# Fitting an antibody to a DUF2188 domain

This site poses a problem of mixed chemistry. An aspartate-rich loop, a strand with exposed backbone, and a helix bearing both hydrophobic and charged side chains lie close together. A binder must replace the water around the polar groups while fitting the nonpolar surface beside them. The target is a DUF2188 domain-containing protein from Alphaproteobacteria, possibly one domain of it, and the binder is an antibody Fv.

Target sequence: MATAAIHIVPDDSFDDWIVRGDIGDEFGHYPTREAAERVAEAIAQQRETELVVHLPDGRTTCRSFAKGWLARLFRR

Starting Fv: VH: EVKLVESGEGLVKPGGSLKLSCAASGFTFSDYYMSWVRQTPEKRLDWVAYISKSGSSTYYADTVKGRFTISRDNARNTLYLQMSSLKSEDTAMYYCTRGMEAKYNFVMDVWGTGTTVTVSS VL: DIVMTQSQKFMSTSVGDRVSVTCKASQNILDFLAWYQQKSGQSPKVVIYSASDRYSGVPDRFTGSGSGTDFTLTISNVQSEDLAEYFCHQEFISPLTFGGGTKLEIK

Predicted complex (target, then binder):
């Protein structure tokens, strides 16, 4: 079963941070990036999936919380 | 010094509309997230909505989504709640709250005195 | 929605006692938990945030503890002015839900 990644997305004015899944599942809005990261990390850990941070300049960073043996099972 | 005062109390019939205001003073209003929280006659606290510092991002409880609109005028240090399609379960004391940024979250560190909305036939 | 449960609706105590108000979250909320005090006829006031951080001006007899799903507000050396209702509140996932409240009565 594939699990959707957890995304942190800044709003258009870059003063609010949204945590959501791949297909629009919205977990909430947070006043700081640090709050959004703590929440999104907890969700990504629980779901054993990836955390994608979308930066205001358009770059993304990715952290994986998939277990190592599970990652090997899904290789290829 | 830091002060939030709500106004716009009213008695309305189901389906009616009402606009609440919250005047802020004693702090830099545009530096803070703001929220509306209501307290029912049974004393339950229900979070209603919040708005980002610039007003560009808003979020609503499912029970009010599509019926209520939160907004702010940073030039006038005022928070608003436009309510429409009011239902009897919207009857409550409505509080304006200021969001203090903690290390990893925010906390409603200043609450207004509240304004009453009554929805009845 | 995350359900915040305060199983004790009423608690009775005496001045000088130690009392603990409990709050349980229906899922892990880390330390995204605040405690609010509401005295009769007044607006709520925050006493504890981030599960254990005391808000400015709150007496040190108020202590917050717990993380994850189980949280406690402890009031040591209870004073008559502590007569109030106490609500827990989670700020982890929207909607930002409150507990049902615990009324503390001083005899």
């Amino acid at each position: 079963m594939a699990t959707a990644a957890i995304h942190i997305v800044p709003d258009d004015s870059f003063d609010d941070w949204i945590v959501r899944g791949d297909i629009g599942d919205e977990f909430g809005h947070y006043p700081t990036r640090e709050a959004a990261e703590r929440v999104a990390e907890a969700i990504a850990q629980q779901r054993e999936t990836e955390l994608v941070v979308h930066l205001p300049d358009g770059r993304t960073t990715c952290r994986s919380f998939a277990k190592g043996w599970l990652a090997r099972l899904f290789r290829r | 010094e830091v002060k939030l005062v709500e106004s716009g109390e009213g008695l309305v019939k189901p389906g009616g509309s009402l606009k609440l205001s919250c005047a802020a003073s004693g702090f830099t209003f545009s530096d803070y997230y703001m929220s509306w929280v209501r307290q029912t006659p049974e004393k339950r606290l229900d979070w209603v909505a919040y708005i980002s510092k610039s007003g560009s991002s808003t979020y609503y409880a499912d029970t009010v989504k599509g019926r209520f609109t939160i907004s702010r005028d940073n030039a006038r240090n005022t928070l608003y709640l436009q309510m429409s399609s009011l239902k009897s379960e919207d009857t409550a004391m409505y509080y304006c709250t200021r969001g203090m940024e903690a290390k990893y979250n925010f906390v409603m560190d200043v609450w207004g005195t509240g304004t009453t909305v009554t929805v009845s036939s | 929605d995350i359900v915040m449960t305060q199983s004790q609706k009423f608690m009775s105590t005496s001045v000088g006692d130690r009392v603990s108000v409990t709050c349980k979250a229906s899922q892990n909320i880390l330390d995204f938990l605040a405690w609010y005090q509401q005295k009769s006829g007044q607006s709520p006031k925050v006493v504890i945030y981030s599960a254990s951080d005391r808000y400015s001006g709150v007496p040190d007899r108020f202590t917050g503890s717990g993380s994850g799903t189980d949280f406690t507000l402890t009031i040591s050396n209870v004073q008559s002015e502590d007569l109030a209702e106490y609500f827990c509140h989670q700020e982890f996932i929207s909607p930002l839900t409150f507990g049902g409240g615990t009324k503390l009565e001083i005899k």

All structures and binding changes here come from computation, and none is measured in the lab. Numbering runs sequentially along each chain. Antibody residues are marked heavy or light, and unmarked residues belong to the target. Each mutant is built on, and compared with, the parent, meaning the best design so far.

At the start, heavy CDR1 and CDR2 meet the acidic loop at Asp11 and Asp16, and heavy CDR2 also reaches His29 on the strand. Heavy CDR3 touches Pro31 and Arg38. Light CDR1 faces the helix, while light CDR3 spans helix and strand.

## Light CDR3 and the heavy-chain loops

Relative to the parent, light F92E makes the antibody a much poorer predicted binder. Light Phe92 rests against Val39 and Ala42 on the helix, and its backbone hydrogen-bonds to Tyr30. With glutamate, the model finds no reliable binding arrangement. Placing a carboxylate against these nonpolar side chains probably costs hydration with nothing in return.

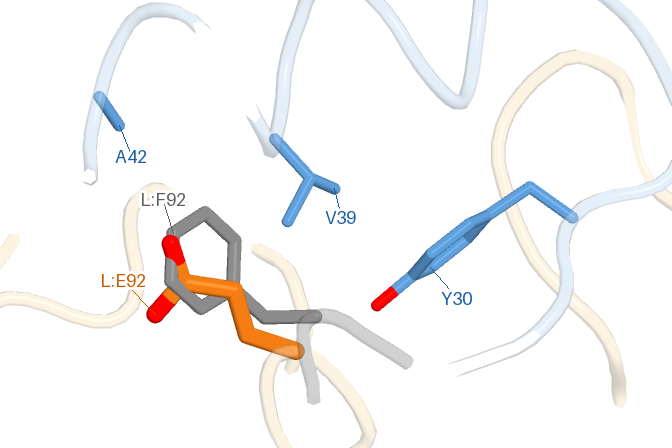
Light F92E near target Tyr30, Val39 and Ala42, with the old side chain gray, the new one orange and target residues blue. Throughout, dashed lines are the polar contacts of just the one model drawn; only those that persist from model to model count as bonds in the text.

The mutant heavy N105R + light F92L shows a large loss of predicted affinity. Light Leu92 keeps the backbone bond to Tyr30 and the contact with Val39, but misses Ala42. Heavy Asn105, in CDR3, has no consistent partner, and its arginine replacement only grazes Pro31. Either mutation could contribute to the loss.

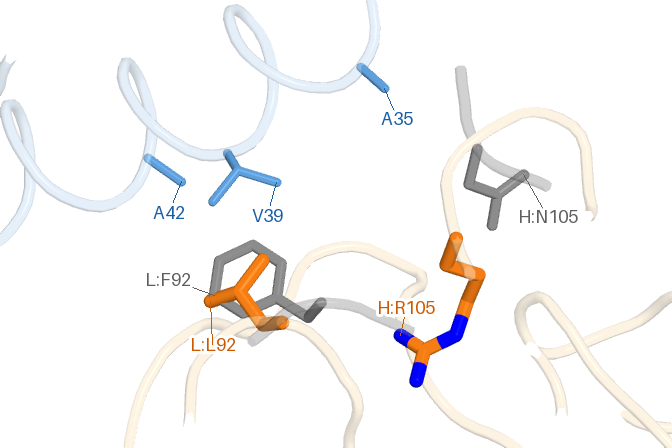
Light F92L and heavy N105R with target Ala35, Val39 and Ala42.

Should heavy S57T + E101D be adopted, the target is expected to be held about equally tightly. Heavy Ser57 hydrogen-bonds to Asp16 and His29, whereas threonine bonds to Asp11 and leans on His29. The retained hydroxyl seems able to switch partners. The acid at heavy 101, in CDR3, hardly reaches the target in either form. The parent is kept.

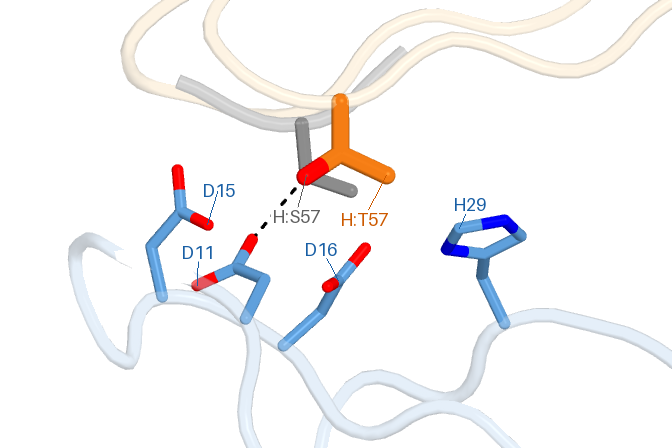
Heavy S57T among target Asp11, Asp15, Asp16 and His29.

Predicted affinity following light F92W + S94T decreases sharply. The parent has light Phe92 against the helix and light Ser94 pairing backbone to backbone with Phe27, but the mutant has no dependable pose. The larger indole might crowd the helix, or branched threonine might disturb the pairing. This mutant cannot distinguish the two.

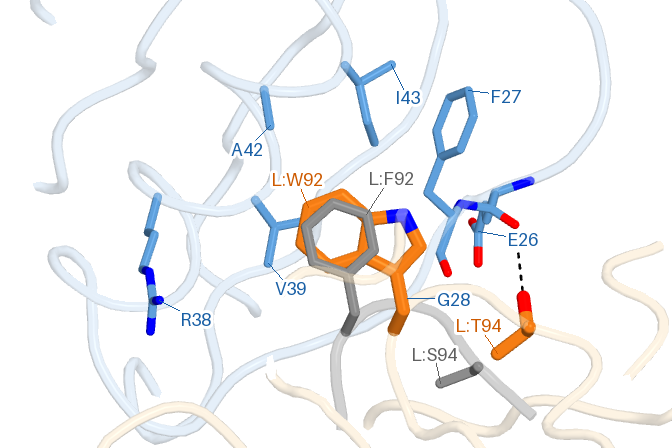
Light F92W + S94T beside target Glu26, Phe27, Gly28, Arg38, Val39, Ala42 and Ile43.

If light F92L is introduced alone, the predicted verdict is impairment. Leucine again keeps Tyr30 and Val39 but loses Ala42, and new contacts elsewhere, including heavy Tyr104 with Glu34, do not compensate. The phenyl ring's reach and shape appear to matter beyond its hydrophobicity. The loss is smaller than with heavy N105R included, suggesting that the arginine adds its own cost.

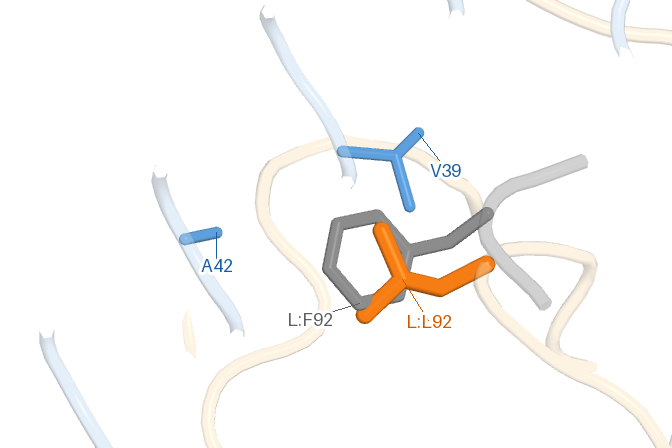
Light F92L facing target Val39 and Ala42.

## The interface rim and the strand

Heavy S54N leaves the antibody a roughly equivalent binder in the prediction. In CDR2, heavy Ser54 just brushes Ser13, and asparagine brushes Ser13 and Asp15. Nearby, heavy Ser57 trades a hydrogen bond with His29 for one with Asp11. Such a peripheral position plausibly accepts either small polar residue, and the parent stands.

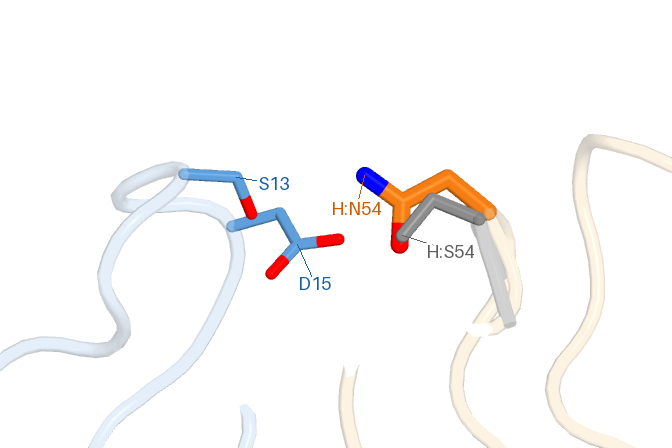
Heavy S54N near target Ser13 and Asp15, with the old binder superposed on the new pose.

Light E91S yields a gain in predicted affinity. Both side chains at this CDR3 position make only marginal contact with Tyr30. Elsewhere, heavy Tyr50 leaves the His29 backbone to hydrogen-bond with Asp16, while heavy Tyr33 loses its bond to that aspartate. Direct contacts do not explain the gain, though removing a negative charge near an acidic target may help. This mutant becomes the parent.

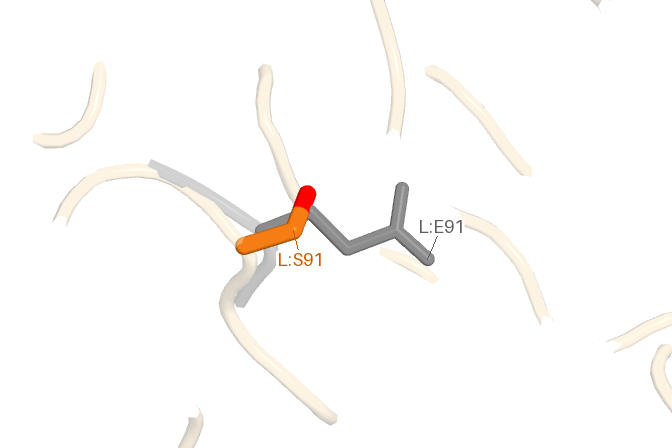
Light E91S, with no target residue close enough to be drawn.

With light L30G + I93D, the target is expected to be held far more weakly. In the parent, light Leu30 in CDR1 lies against Arg38 and Ala42, and light Ile93 in CDR3 against Phe27 and Ile43. The mutant cannot be placed with confidence. Glycine removes one hydrophobic side chain and aspartate replaces another with charge, so both are plausible causes.

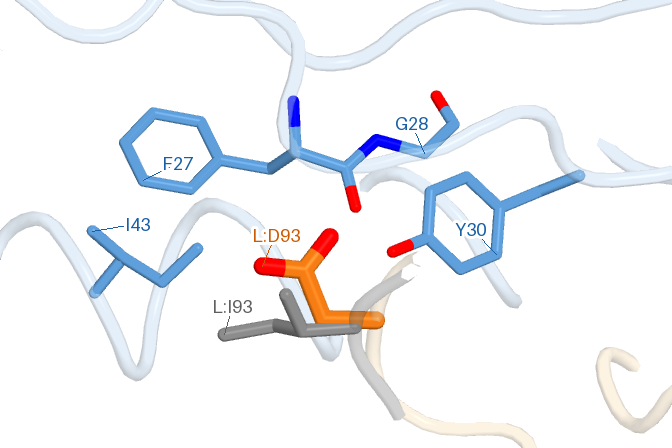
Light I93D near target Phe27, Gly28, Tyr30 and Ile43, with the mutant superposed on the parent's pose.

Following heavy Y104H + light S94Y, computed affinity increases. Light Tyr94 preserves serine's backbone pairing with Phe27 and adds a ring lying along Phe27, Gly28 and His29. Glycine's lack of a side chain probably leaves room for it. Heavy His104 retains Glu34 but gives up tyrosine's contacts with Ala35 and Arg38. The added strand packing is an attractive explanation, but neither mutation is isolated. Both are carried forward.

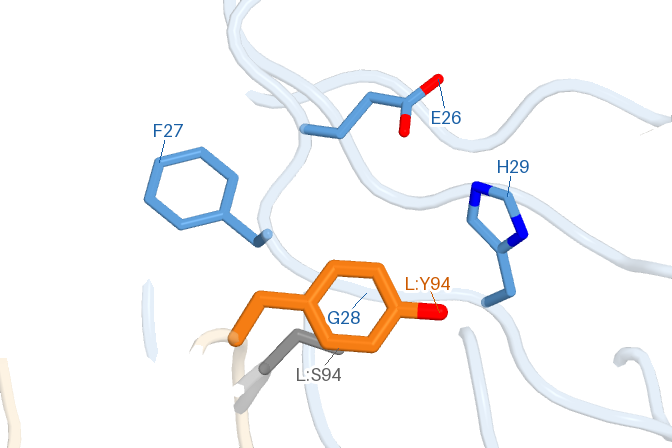
Light S94Y along target Glu26, Phe27, Gly28 and His29.

For heavy D31S + N105Q with light I93T, the predicted verdict is improvement. Heavy position 31, in CDR1, has no lasting contact before or after, and heavy Gln105 only skims Pro31 and Arg38. Light Thr93 keeps isoleucine's branched shape and its contact with Phe27. Meanwhile, heavy Glu101 and His104 engage Thr32, and heavy Ser57 regains a bond to Asp16. The benefit may be indirect and cannot be assigned to one mutation. All three enter the parent.

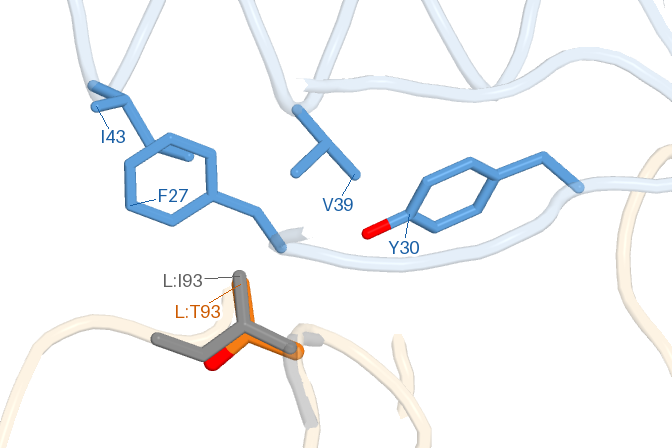
Light I93T with target Phe27, Tyr30, Val39 and Ile43.

## The acidic loop and the helix

Against this parent, heavy Y50S + S57A + Q105D makes a much poorer predicted binder. Heavy Tyr50 hydrogen-bonds to Asp16 and contacts His29, while heavy Ser57 bonds to Asp11 and Asp16. Their replacements have no stable partners, heavy Asp105 merely grazes Pro31, and the antibody shifts on the target. Serine is probably too short to replace tyrosine, alanine has no hydroxyl, and the added acid may also hurt.

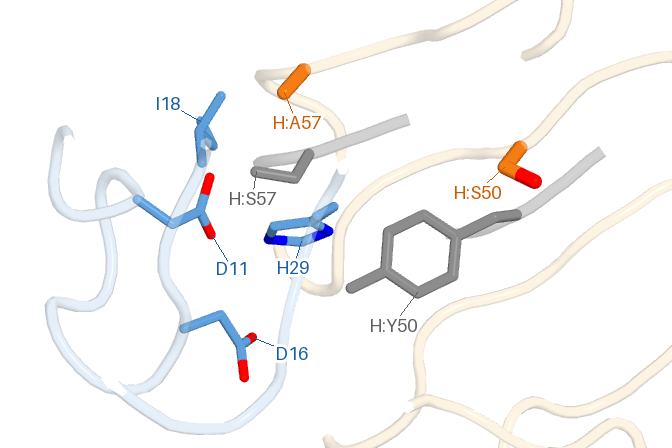
Heavy Y50S + S57A with target Asp11, Asp16, Ile18 and His29.

Heavy Y33D with light D31E + F32Y brings a large predicted loss. In the parent, heavy Tyr33 bonds to the Asp15 backbone and covers Pro31. Light Asp31 forms a salt bridge with Arg38, and light Phe32 sits against Tyr30, Ala35 and Val39. No trustworthy pose emerges for the mutant. A new acid beside the acidic loop is suspect, but the longer glutamate or added hydroxyl could also fit badly.

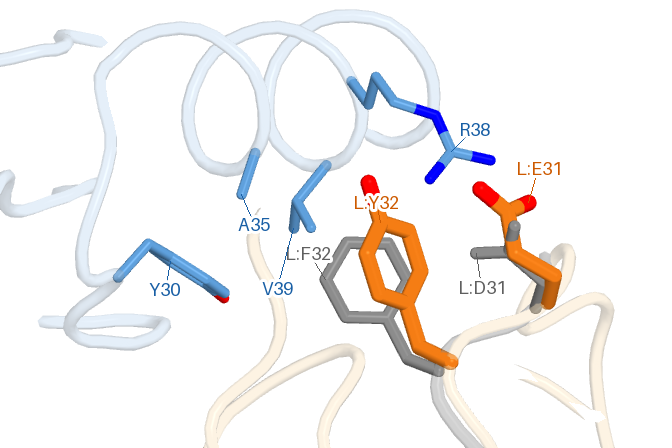
Light D31E + F32Y near target Tyr30, Ala35, Arg38 and Val39, with the mutant superposed on the parent's pose.

Should heavy Y50F + S56G and light Y94P be adopted, the modelled grip becomes much weaker. The heavy mutations remove the hydroxyls that bond to Asp16 and Asp11, respectively. Light Pro94 contacts only Gly28, losing the Phe27 pairing and tyrosine's bond to the His29 backbone. Proline has no backbone NH to donate, which may explain the lost pairing, although loop and strand suffer together here.

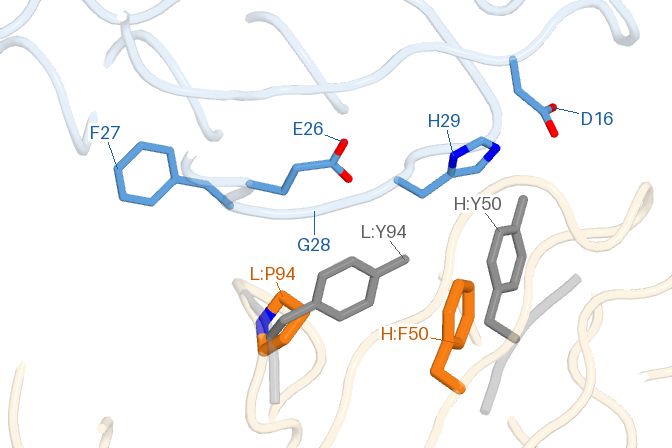
Light Y94P and heavy Y50F with target Asp16, Glu26, Phe27, Gly28 and His29.

Predicted affinity after light D31Y falls steeply. Tyrosine still hydrogen-bonds to Arg38 and lies against it, but aspartate's salt bridge is gone. Some heavy-chain contacts with Asp15, Asp16 and Thr32 also disappear. Because this is a single mutation, it gives good grounds to infer that a neutral contact is a poor substitute for the charge pair.

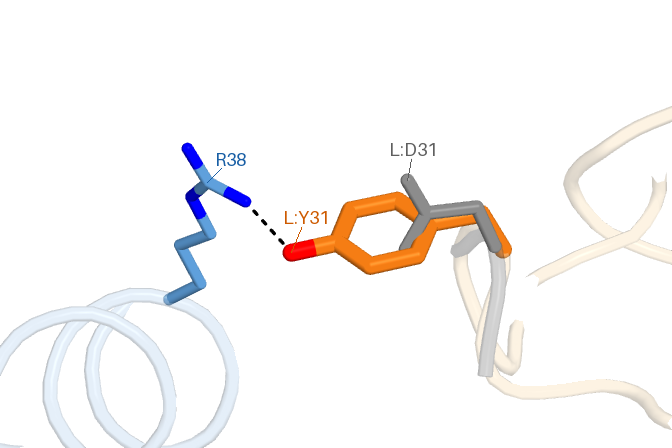
Light D31Y beside target Arg38.

## Heavy CDR1, heavy CDR2 and the strand edge

If heavy Y33L + S56H is introduced, the computed verdict is impairment. Heavy Leu33 still covers Pro31 but cannot make tyrosine's bond to the Asp15 backbone. Heavy His56 bonds to Asp12 in place of serine's partner, Asp11. Heavy Ser52 and Lys53 also release Asp15, suggesting that these hydrogen bonds depend on one another.

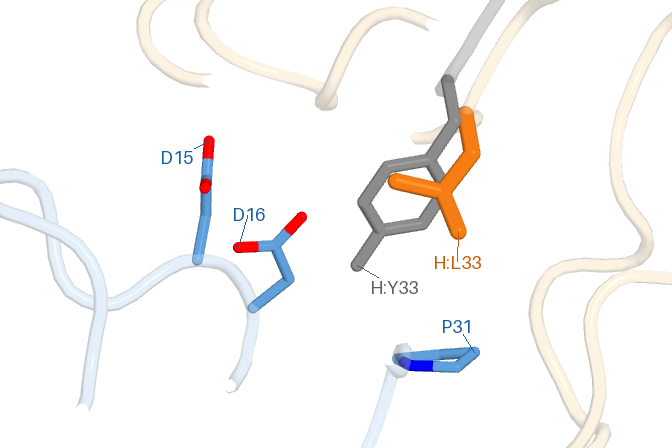
Heavy Y33L with target Asp15, Asp16 and Pro31.

Compared with the parent, heavy Y33H + S56R + S57R makes a far poorer predicted binder. Heavy Arg57 forms a salt bridge with Asp11 and touches Ile18, but loses serine's bond to Asp16. Heavy His33 and Arg56 scarcely reach the loop, and the bonds to Asp15 are lost. Positive charge suits an acidic loop in principle, yet here it apparently cannot make up for the disrupted fit.

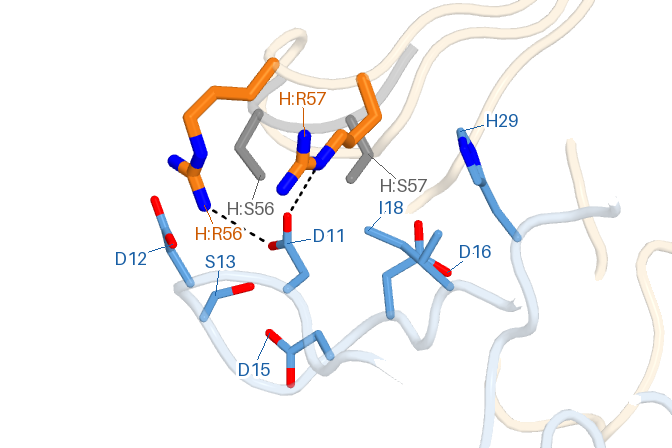
Heavy S56R + S57R with target Asp11, Asp12, Ser13, Asp15, Asp16, Ile18 and His29.

The mutant heavy S52L + S56T with light Y94G shows a large drop in predicted affinity. Heavy Leu52 lies against Asp16 and lacks serine's bond to Asp15, while heavy Thr56 loses the bond to Asp11. Light Gly94 preserves the Phe27 backbone pairing but none of the ring's packing. Weaker loop bonding and a bare strand surface could both contribute.

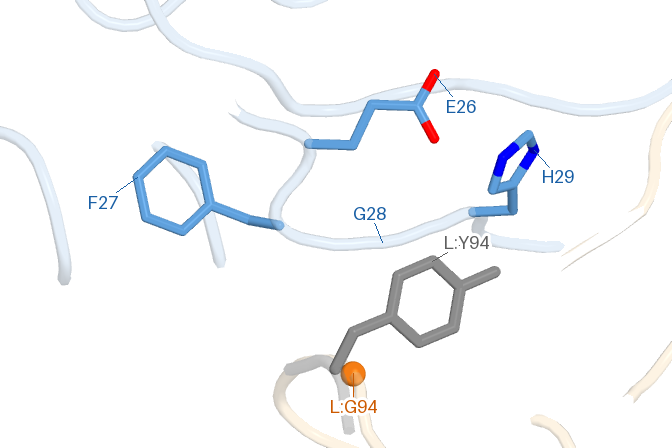
Light Y94G beside target Glu26, Phe27, Gly28 and His29.

With light T93D, the target is predicted to be held far more weakly. Threonine sits against Phe27, whereas aspartate makes only glancing contact with Phe27 and Tyr30. Heavy Tyr33 and Lys53 also lose their bonds to Asp15. Isoleucine and threonine are both accommodated here, so the position seems to accept some polarity but not a carboxylate. That fits the earlier mutant containing light I93D.

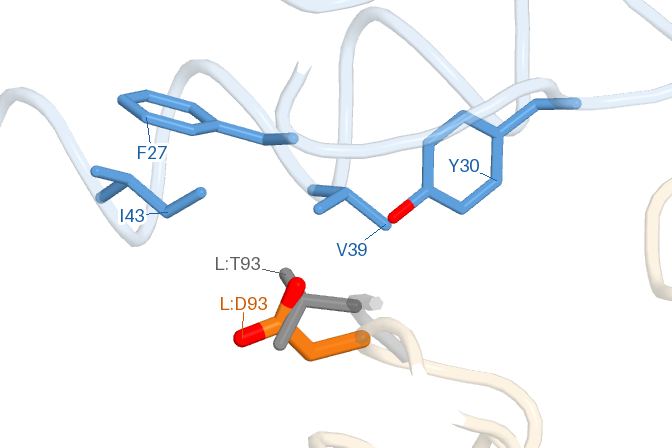
Light T93D with target Phe27, Tyr30, Val39 and Ile43.

## The assembled interface

The best design carries heavy D31S + Y104H + N105Q and light E91S + I93T + S94Y. It has a confidently modelled interface and is predicted to bind far better than the starting antibody.

Final Fv: VH: EVKLVESGEGLVKPGGSLKLSCAASGFTFSSYYMSWVRQTPEKRLDWVAYISKSGSSTYYADTVKGRFTISRDNARNTLYLQMSSLKSEDTAMYYCTRGMEAKHQFVMDVWGTGTTVTVSS VL: DIVMTQSQKFMSTSVGDRVSVTCKASQNILDFLAWYQQKSGQSPKVVIYSASDRYSGVPDRFTGSGSGTDFTLTISNVQSEDLAEYFCHQSFTYPLTFGGGTKLEIK

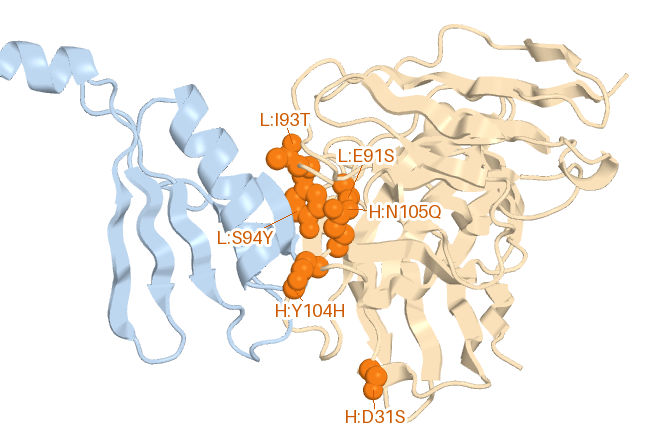
The final complex, with the target pale blue, the binder pale orange and side chains that differ from the start as orange spheres.

At the helix, the predictions favor phenylalanine at light 92 against Val39 and Ala42, and aspartate at light 31 opposite Arg38. Single mutations support both choices. Light Leu30 and Phe32 supply the neighboring hydrophobic contacts. Along the strand, the favored arrangement is an uncharged, branched residue at light 93 and tyrosine at light 94, whose backbone pairs with Phe27 while its ring covers Gly28 and His29. Beside them, serine is preferred to glutamate at light 91.

At the acidic loop, the predictions favor neutral hydrogen-bond donors of suitable length: tyrosines at heavy 33 and 50, and small hydroxyl side chains at heavy 52, 56 and 57. Heavy Phe106 covers His29, Tyr30 and Pro31, while heavy His104 bonds to Thr32 and Glu34. These assignments are less certain, since they rest on combined mutations or on modelled contacts alone.

The predictions argue against acids at light 92 or 93, against neutralizing light Asp31, and against combinations that strip hydroxyls from heavy CDR2 or crowd it with bulky side chains, even positively charged ones.